Our starting design is a nanobody that lies along an exposed strand of its target, the RNA-binding protein KhpA from Actinomycetota.

The target sequence: MSDLAPRAHAVLAHLCTSIVDHPDEVSIETVVDGDKAVRFDVSVHNEDMGRVIGRRGRVASAIRTVVNAAGSTEGVSCKVEFID

The starting nanobody: QVQLVESGGSLVQPGGSLRLSCAASGRAVGISATGWFRQAPGKEREFVAAIRRIRGRTNYADSAKGRFTLSRDNTKNTVYLQMNSLKPDDTAVYYCAAARYVYRDSFDYLYAYWGQGTQVTVSS

Computed backbone of the complex, before any changes:
């Protein structure tokens, strides 16, 4: 099977690495979560977690919205989890 | 593109220990799991162990359980295989491999990237 949701993955990686102070510590685990569904588990440097979450979770919500929109163009439902 | 480079293979006596390293470079952010495989002369390549990149779940072949331990350092994009209580049957070329995605209920990943291998020889 080829890549599932490659645009969504690329968008997520770009957003996280652009936001954080330690882009080399961004890691993404892509978990197949159904026929047309993936979950991206994201880890960042502990000092960067606040940046990707944002006040009241607003940055994380925006990231999820954009990634899900990219996944929609690929016919794939995408979830994003930020792993502490 | 992702490049994988194994290191740490050596000649050791039975009962000895080795630590293998698998360093990833390039687009390593896309690696979801790293696995170790081995191939002895005249045999098919066989699974040894695998580790998830973030969740850290591991799966070991029966021949490795209790003797081999996986660990990872995501800041260096490196996975380690600590091999203890080595036996002559462990003699093989050891390859690391990387999967772009994983499955919730299966450890049977599709490995898209492979290293060139590192030789482990266990002999008196």
């Amino acid at each position: 099977m080829s890549d599932l949701a490659p645009r969504a993955h690329a968008v997520l990686a770009h957003l996280c690495t652009s936001i954080v102070d330690h882009p080399d510590e961004v890691s993404i685990e892509t978990v197949v979560d159904g026929d047309k569904a993936v979950r991206f588990d994201v880890s960042v440097h502990n000092e960067d977690m606040g940046r990707v979450i944002g006040r009241r979770g607003r940055v994380a919500s925006a990231i999820r919205t954009v990634v899900n929109a990219a996944g929609s163009t690929e016919g794939v439902s995408c979830k994003v989890e930020f792993i502490d | 593109q992702v490049q994988l480079v194994e290191s740490g293979g050596s000649l050791v006596q039975p009962g000895g220990s080795l630590r293998l390293s698998c360093a990833a470079s390039g687009r390593a952010v896309g690696i979801s799991a790293t696995g170790w495989f081995r191939q002895a002369p005249g045999k098919e390549r066989e699974f040894v162990a695998a580790i998830r990149r973030i969740r850290g779940r591991t799966n070991y072949a029966d021949s490795a359980k209790g003797r081999f331990t996986l660990s990872r350092d995501n800041t260096k994009n490196t996975v380690y295989l600590q091999m203890n209580s080595l036996k002559p049957d462990d003699t093989a070329v050891y390859y690391c491999a990387a999967a772009r995605y994983v499955y919730r209920d299966s450890f049977d990943y599709l490995y898209a990237y492979w290293g060139q291998g590192t030789q482990v020889t266990v002999s008196s």

Numbering runs sequentially along each chain, without an antibody scheme. In the binder's CDR1, Val29 pairs backbones with target Ile28. In CDR2, Ile54 rests across the target's sheet, and Arg52 and Arg55 form salt bridges with target Glu29 and Asp41, respectively. In CDR3, Val102 pairs backbones with target Thr30 and Val32, while its neighbours reach the target's N-terminus.

Every structure and outcome here is a computer prediction, untested by experiment. Mutations are always in the binder, and we compare each candidate with the baseline, the best design so far.

## Candidate 1

We begin with Ser32Leu + Arg52Ile + Arg53Leu + Tyr101Ile. These positions hydrogen-bond or pair charges with target Thr30, Glu29, Ser27 and Met1, respectively.

In the prediction, this set renders the binder far less sticky toward the target, and no reliable pose emerges. Trading so many polar groups for hydrocarbon plausibly costs too much, though we cannot single out one mutation.

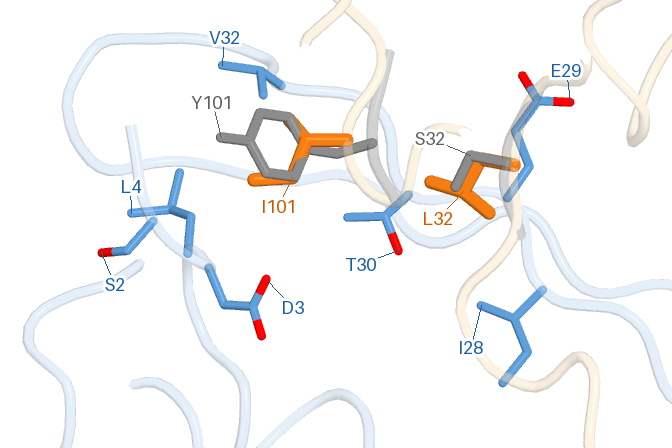
Tyr101Ile and Ser32Leu, overlaid on the earlier pose near target Asp3, Glu29 and Thr30, with old side chains gray, new ones orange and target residues blue. Dashes in these pictures mark polar contacts in a single prediction; only those that persist from model to model count as bonds in the text.

## Candidate 2

Next comes Ile31Trp + Arg52Gly + Val102Gln + Tyr103Ser. Ile31 grazes target Ile28, Arg52 and Val102 both meet target Glu29, and Tyr103 leans on target Val32.

For this combination, the model expects binding to fall steeply, and cannot place the binder with confidence. All three loops change at once, so the cause stays open.

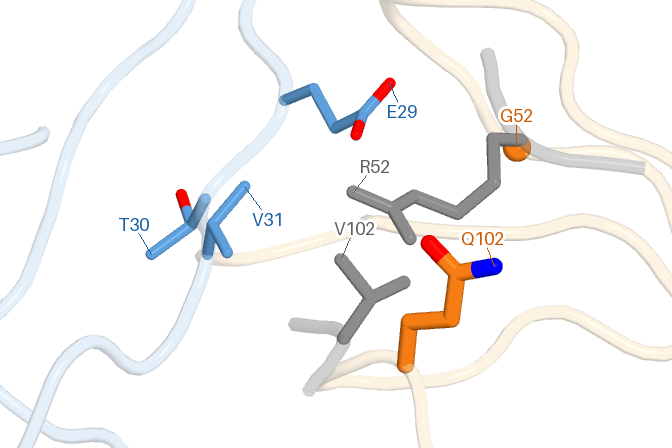
Val102Gln and Arg52Gly, overlaid on the earlier pose beside target Glu29, Thr30 and Val31.

## Candidate 3

Arg52Lys keeps the positive charge of a residue that pairs with target Glu29 and lies near target Arg39.

This variant's predicted affinity probably sinks below the baseline. Lysine only brushes Glu29, and the salt bridge is gone. Apparently, charge alone does not reproduce arginine's fit.

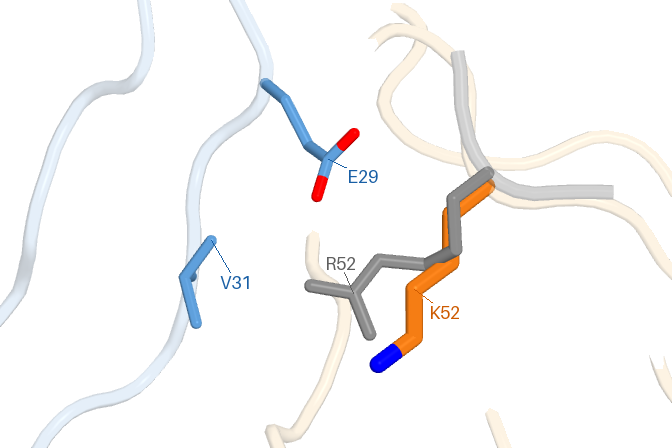
Arg52Lys beside target Glu29 and Val31.

## Candidate 4

Tyr101Glu replaces a ring that touches target Met1, Thr30 and Val32 and hydrogen-bonds to the Met1 backbone.

As modelled, the mutation renders the binder stickier. Glu101 keeps Thr30 and Val32, meets target Asp3 and hydrogen-bonds to the backbone of target Leu4, while binder Ile54 slips off target Asp41. A better fit against the N-terminal segment may outweigh the like charge of Asp3. We carry Glu101 forward.

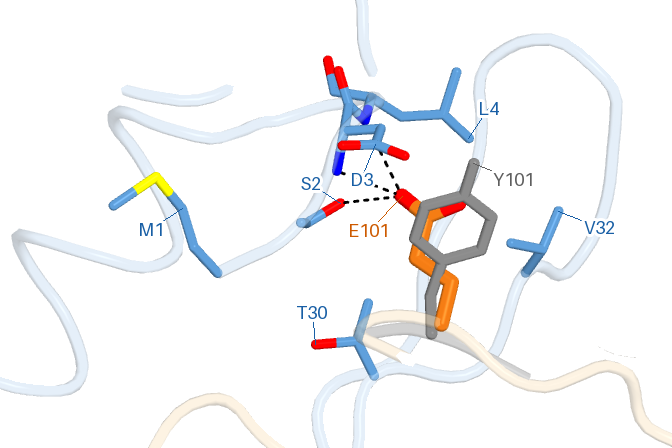
Tyr101Glu among target Met1, Asp3, Leu4, Thr30 and Val32.

## Candidate 5

Now we try Ser32Thr + Ile54Ala + Arg100Leu + Val102Thr. Ser32 and Val102 bond to the target strand, Ile54 covers target Ser27 through Glu29, Val42, Ser43 and Ile83, and Arg100 pairs with target Asp3.

The model expects binding to drop sharply, with no trustworthy pose. Shrinking Ile54 and removing a salt bridge could both contribute, but their effects are entangled.

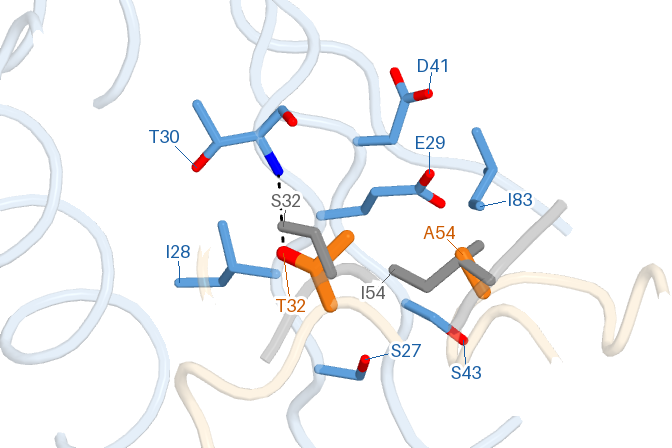
Ile54Ala and Ser32Thr near target Ser27, Glu29, Thr30 and Ile83.

## Candidate 6

Val102Tyr changes a side chain that sits against target Glu29 and Val31, while its backbone bonds to Thr30 and Val32.

Predicted affinity probably sinks far below the baseline, and the binder finds no convincing placement. Valine favours strand geometry and takes little room, so a large ring may prevent the backbones from pairing.

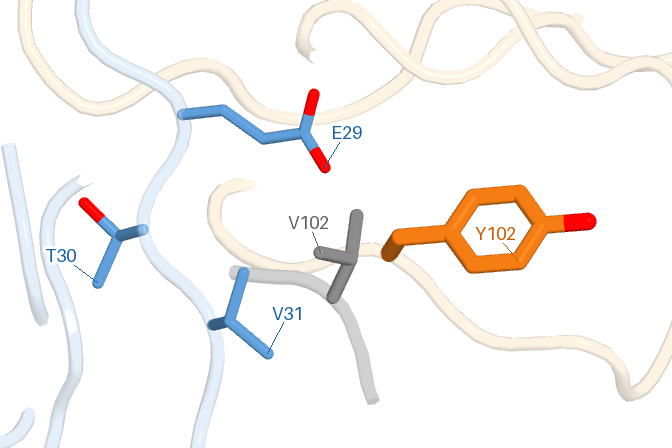
Val102Tyr, overlaid on the earlier pose beside target Glu29, Thr30 and Val31.

## Candidate 7

Ser32Val alters the CDR1 residue that touches target Glu29 and hydrogen-bonds to the Thr30 backbone.

In the prediction, it renders the binder much less sticky. Valine still meets Glu29, but the hydrogen bond disappears. Binder Ile54 also loses target Ile28, Val42 and its backbone bond to Glu29, although binder Arg104 gains contacts with target Val32 and Asp33. The serine hydroxyl seems to help seat the whole interface.

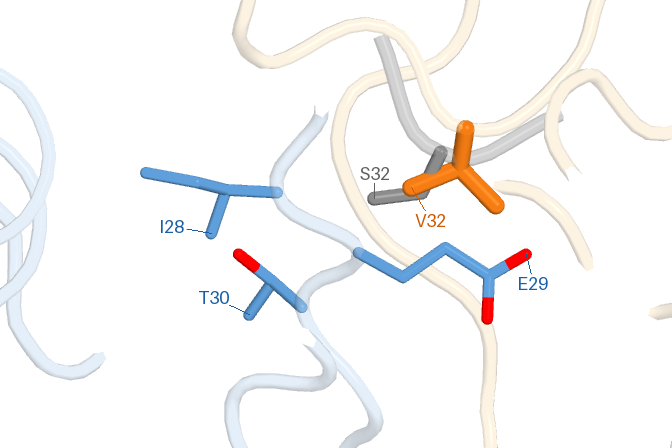
Ser32Val beside target Ile28, Glu29 and Thr30.

## Candidate 8

Ser32Gly removes that same side chain, with its link to target Thr30.

Here the model expects binding to fall a long way, and offers no dependable pose. Glycine adds no bulk, so the missing hydroxyl, perhaps with a floppier loop, is the likelier explanation.

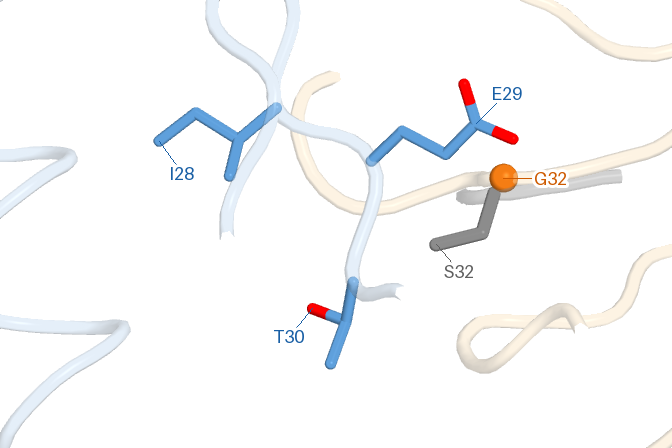
Ser32Gly beside target Ile28, Glu29 and Thr30.

## Candidate 9

Val29Ile adds a carbon to a residue that lies against target Val26, Ser27 and Ile28.

This variant's predicted affinity probably rises above the baseline. Isoleucine keeps the backbone pairing with Ile28, gives up Ser27 and reaches Ala13 on the target's helix. It likely fills the hydrophobic space between helix and strand a little better. Ile29 joins Glu101 in the baseline.

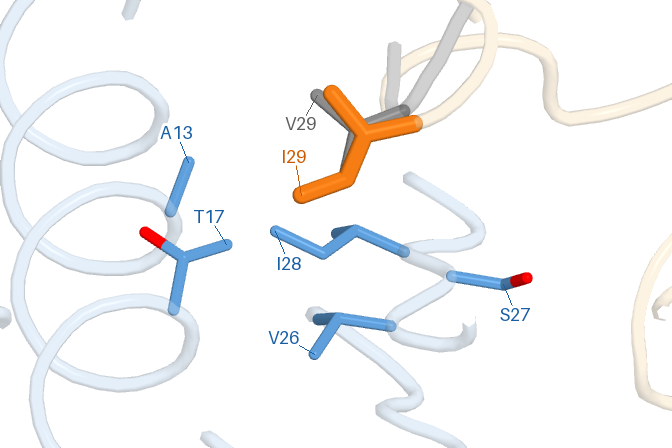
Val29Ile among target Ala13, Val26, Ser27 and Ile28.

## Candidate 10

Ile29Trp puts a much larger side chain where isoleucine meets target Ala13, Val26 and Ile28.

As modelled, it renders the binder less sticky. The backbone pairing survives, and tryptophan reaches target His9 but loses Val26. This patch appears to suit a compact aliphatic group better than a broad ring.

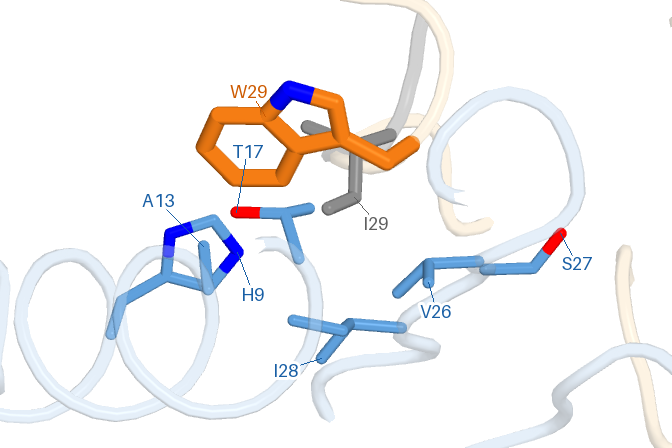
Ile29Trp among target His9, Ala13, Val26 and Ile28.

## Candidate 11

Arg55Asp reverses a charge in CDR2. Arg55 forms a salt bridge with target Asp41 and a backbone-mediated hydrogen bond with Glu29, despite lying near target Arg39.

The model expects binding to fall heavily. Both interactions vanish, and aspartate sits near the equally negative Glu29. Repulsion has presumably replaced attraction.

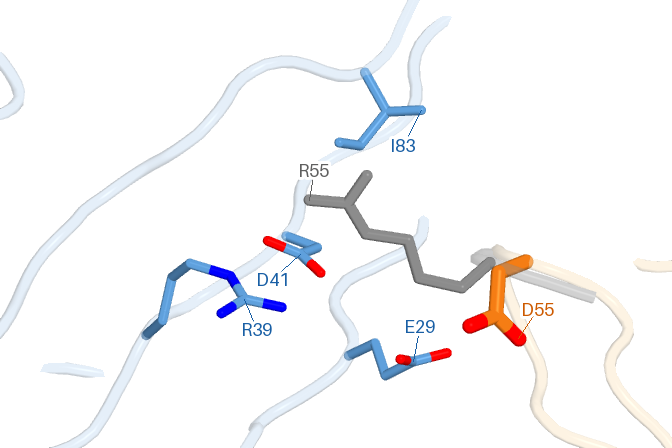
Arg55Asp near target Glu29, Arg39 and Asp41.

## Candidate 12

Ile54Arg brings a charge to the residue spanning target Ser27 through Glu29, Val42, Ser43 and Ile83.

Predicted affinity probably drops far below the baseline. Arg54 keeps Ile83 and the backbone bond to Glu29, but abandons the rest of that surface. It pairs with target Asp41, while binder Arg55 loses its bonds to Asp41 and Glu29. So the salt bridge merely changes hands, apparently at the cost of a well-fitted hydrophobic side chain.

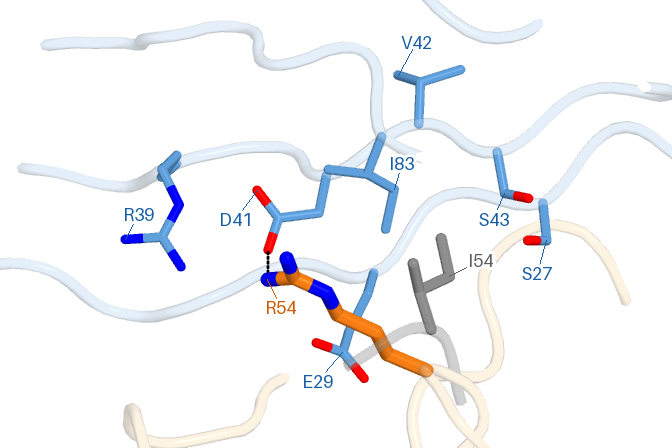
Ile54Arg near target Glu29, Arg39, Asp41 and Ile83.

## Candidate 13

Ser32His offers a different hydrogen-bonding group in place of the serine that holds the backbone of target Thr30.

In the prediction, it renders the binder far less sticky, with no settled pose. Polarity alone seems insufficient, perhaps because the ring is too large to sit so close to the strand.

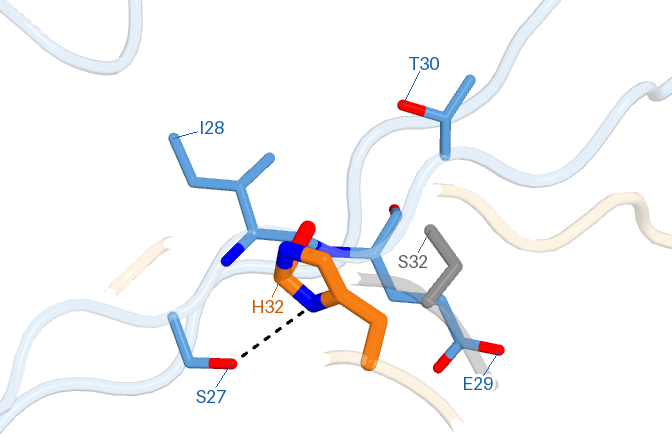
Ser32His beside target Ser27, Ile28, Glu29 and Thr30.

## Candidate 14

Consider Ile29Tyr + Ser32Val + Arg100Glu + Tyr103Leu. Ile29 sits by target Ala13, Ser32 bonds to target Thr30, Arg100 engages target Ser2 and Asp3, and Tyr103 touches target Val32.

The model expects binding to plunge, and the pose is unresolved. Ser32Val was already costly alone, and Glu100 would put another acid near Asp3, but we cannot apportion the loss.

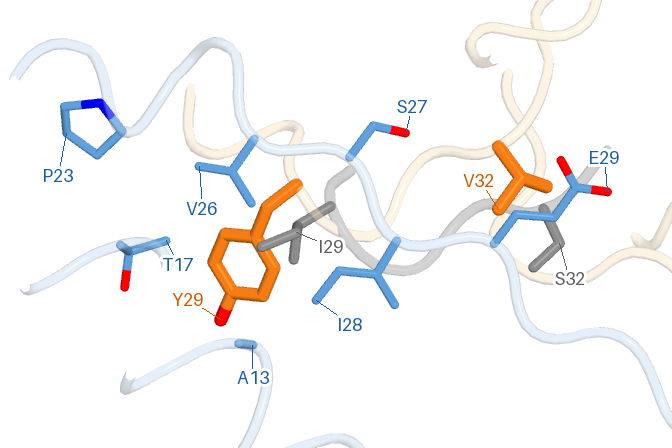
Ile29Tyr and Ser32Val near target Ala13, Val26, Ile28 and Glu29.

## Candidate 15

Here we have Ala28Thr + Ile29Val + Ile31Val + Arg52Thr. Ala28 has no stable target contact, Ile29 meets target Ala13, Val26 and Ile28, Ile31 skims Ile28, and Arg52 pairs with target Glu29.

This variant's predicted affinity probably climbs above the baseline. Thr28 stays free of the target, and Val31 still skims Ile28. The restored Val29 keeps Ala13 and regains Ser27. Thr52 only grazes Glu29, and framework Thr75 leaves target Glu25.

These contacts do not explain the gain, and no single mutation earns the credit. We do learn that the Arg52 salt bridge is dispensable in this setting. All four mutations go forward, alongside Glu101.

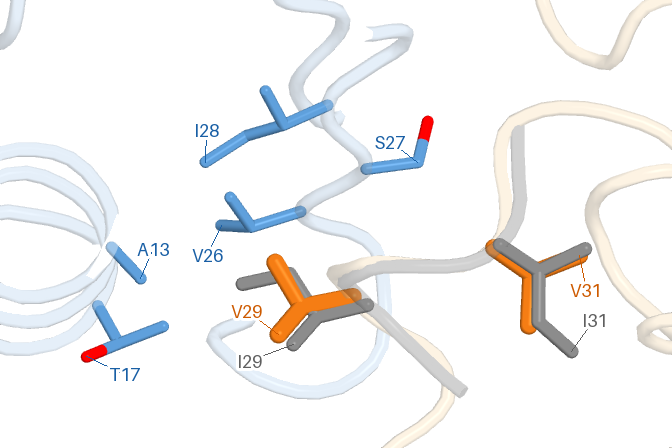
Ile29Val and Ile31Val near target Ala13, Val26, Ser27 and Ile28.

## Candidate 16

We turn to Gly30Asn + Thr52Arg + Arg55Gly + Glu101Tyr. Gly30 lightly touches target His9 and Ile28, Thr52 grazes target Glu29, Arg55 pairs with target Asp41, and Glu101 bonds to target Leu4.

As modelled, the set renders the binder much less sticky. Asn30 hydrogen-bonds to His9, Arg52 recovers its salt bridge, and Tyr101 bonds to Asp3 and Leu4. But Gly55 loses touch with the target, and binder Val29 loses Ser27 and its backbone pairing with Ile28. Those losses plausibly outweigh the new bonds.

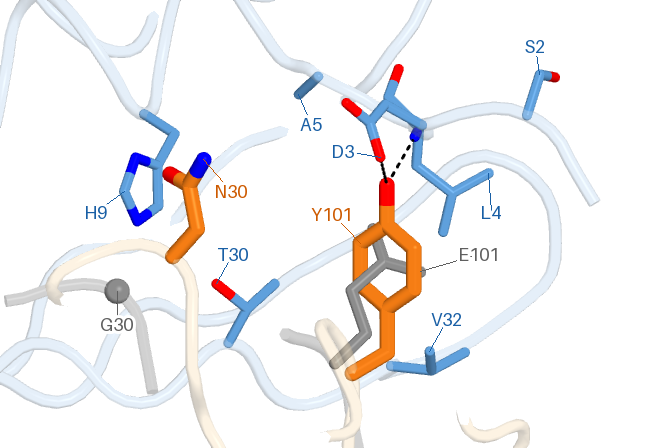
Glu101Tyr and Gly30Asn near target Asp3, Leu4, His9 and Thr30.

## Candidate 17

In Ser32Thr + Arg100Thr + Glu101Tyr + Leu110Gly, the outgoing residues hold target Thr30, Asp3, Leu4 and Met1, respectively.

For these mutations, the model expects binding to fall. Thr32 preserves the Thr30 bond, consistent with a small hydroxyl suiting that spot. Thr100 trades the Asp3 salt bridge for a hydrogen bond, Tyr101 loses Leu4, and Gly110 lets go of Met1. Binder Arg104 gains contacts with target Val32 and Asp33, while Val102 leaves target Glu29. A looser hold on the N-terminus may explain the decline.

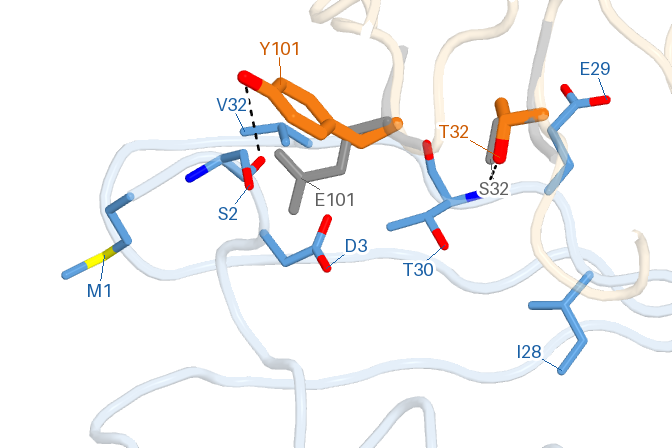
Glu101Tyr and Ser32Thr near target Ser2, Asp3, Glu29 and Thr30.

## Candidate 18

Take Gly30Asn + Val31Ser + Arg55Gly + Glu101Tyr. Gly30 and Val31 sit at the fringe of target Ile28, Arg55 pairs with target Asp41, and Glu101 bonds to target Leu4.

Predicted affinity probably sinks far below the baseline, and no credible pose appears. Three of these mutations also occur in candidate 16, so they may share a weakness, although neither candidate isolates it.

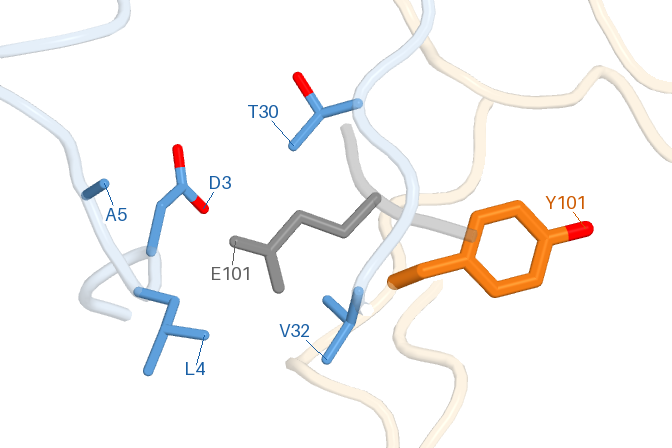
Glu101Tyr, overlaid on the earlier pose near target Asp3, Leu4, Thr30 and Val32.

## What this target wants

The best design overall is candidate 15, which differs from the start by Ala28Thr + Ile31Val + Arg52Thr + Tyr101Glu. It is predicted to bind far better than the starting nanobody, with a confidently modelled interface.

Its sequence: QVQLVESGGSLVQPGGSLRLSCAASGRTVGVSATGWFRQAPGKEREFVAAITRIRGRTNYADSAKGRFTLSRDNTKNTVYLQMNSLKPDDTAVYYCAAAREVYRDSFDYLYAYWGQGTQVTVSS

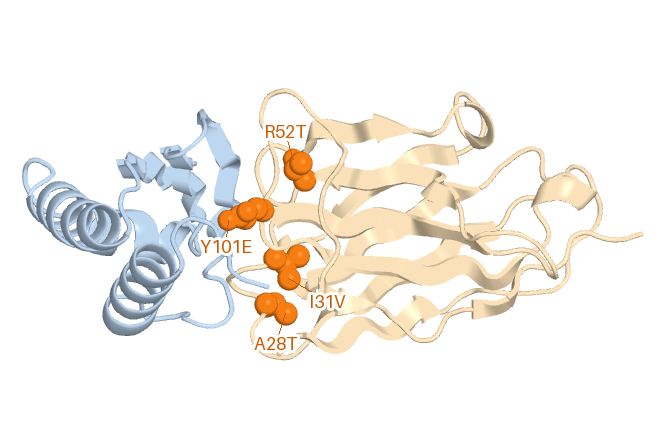
The whole final complex, with the target pale blue, the binder pale orange and side chains that differ from the start as orange spheres.

The predictions favor a binder that pairs its backbone with the target strand from Ile28 to Val32, using compact side chains: valine or isoleucine at binder position 29, and valine at 102. Between those anchors, they favor a small hydroxyl at binder position 32 for the target's Thr30 backbone, with serine best supported.

In CDR2, they favor hydrophobic Ile54 across the sheet and positive Arg55 facing target Asp41, while position 52 can do without its salt bridge. In CDR3, they favor Glu101 reaching the backbone of target Leu4. The best design also keeps Arg100 by target Asp3, Arg104 by Asp33, Tyr103 by Val32 and Leu110 by Met1, though none is tested alone.

They argue against large rings at binder positions 29, 32 and 102, removing the hydroxyl at 32, lysine at 52, arginine at 54 and an acid at 55.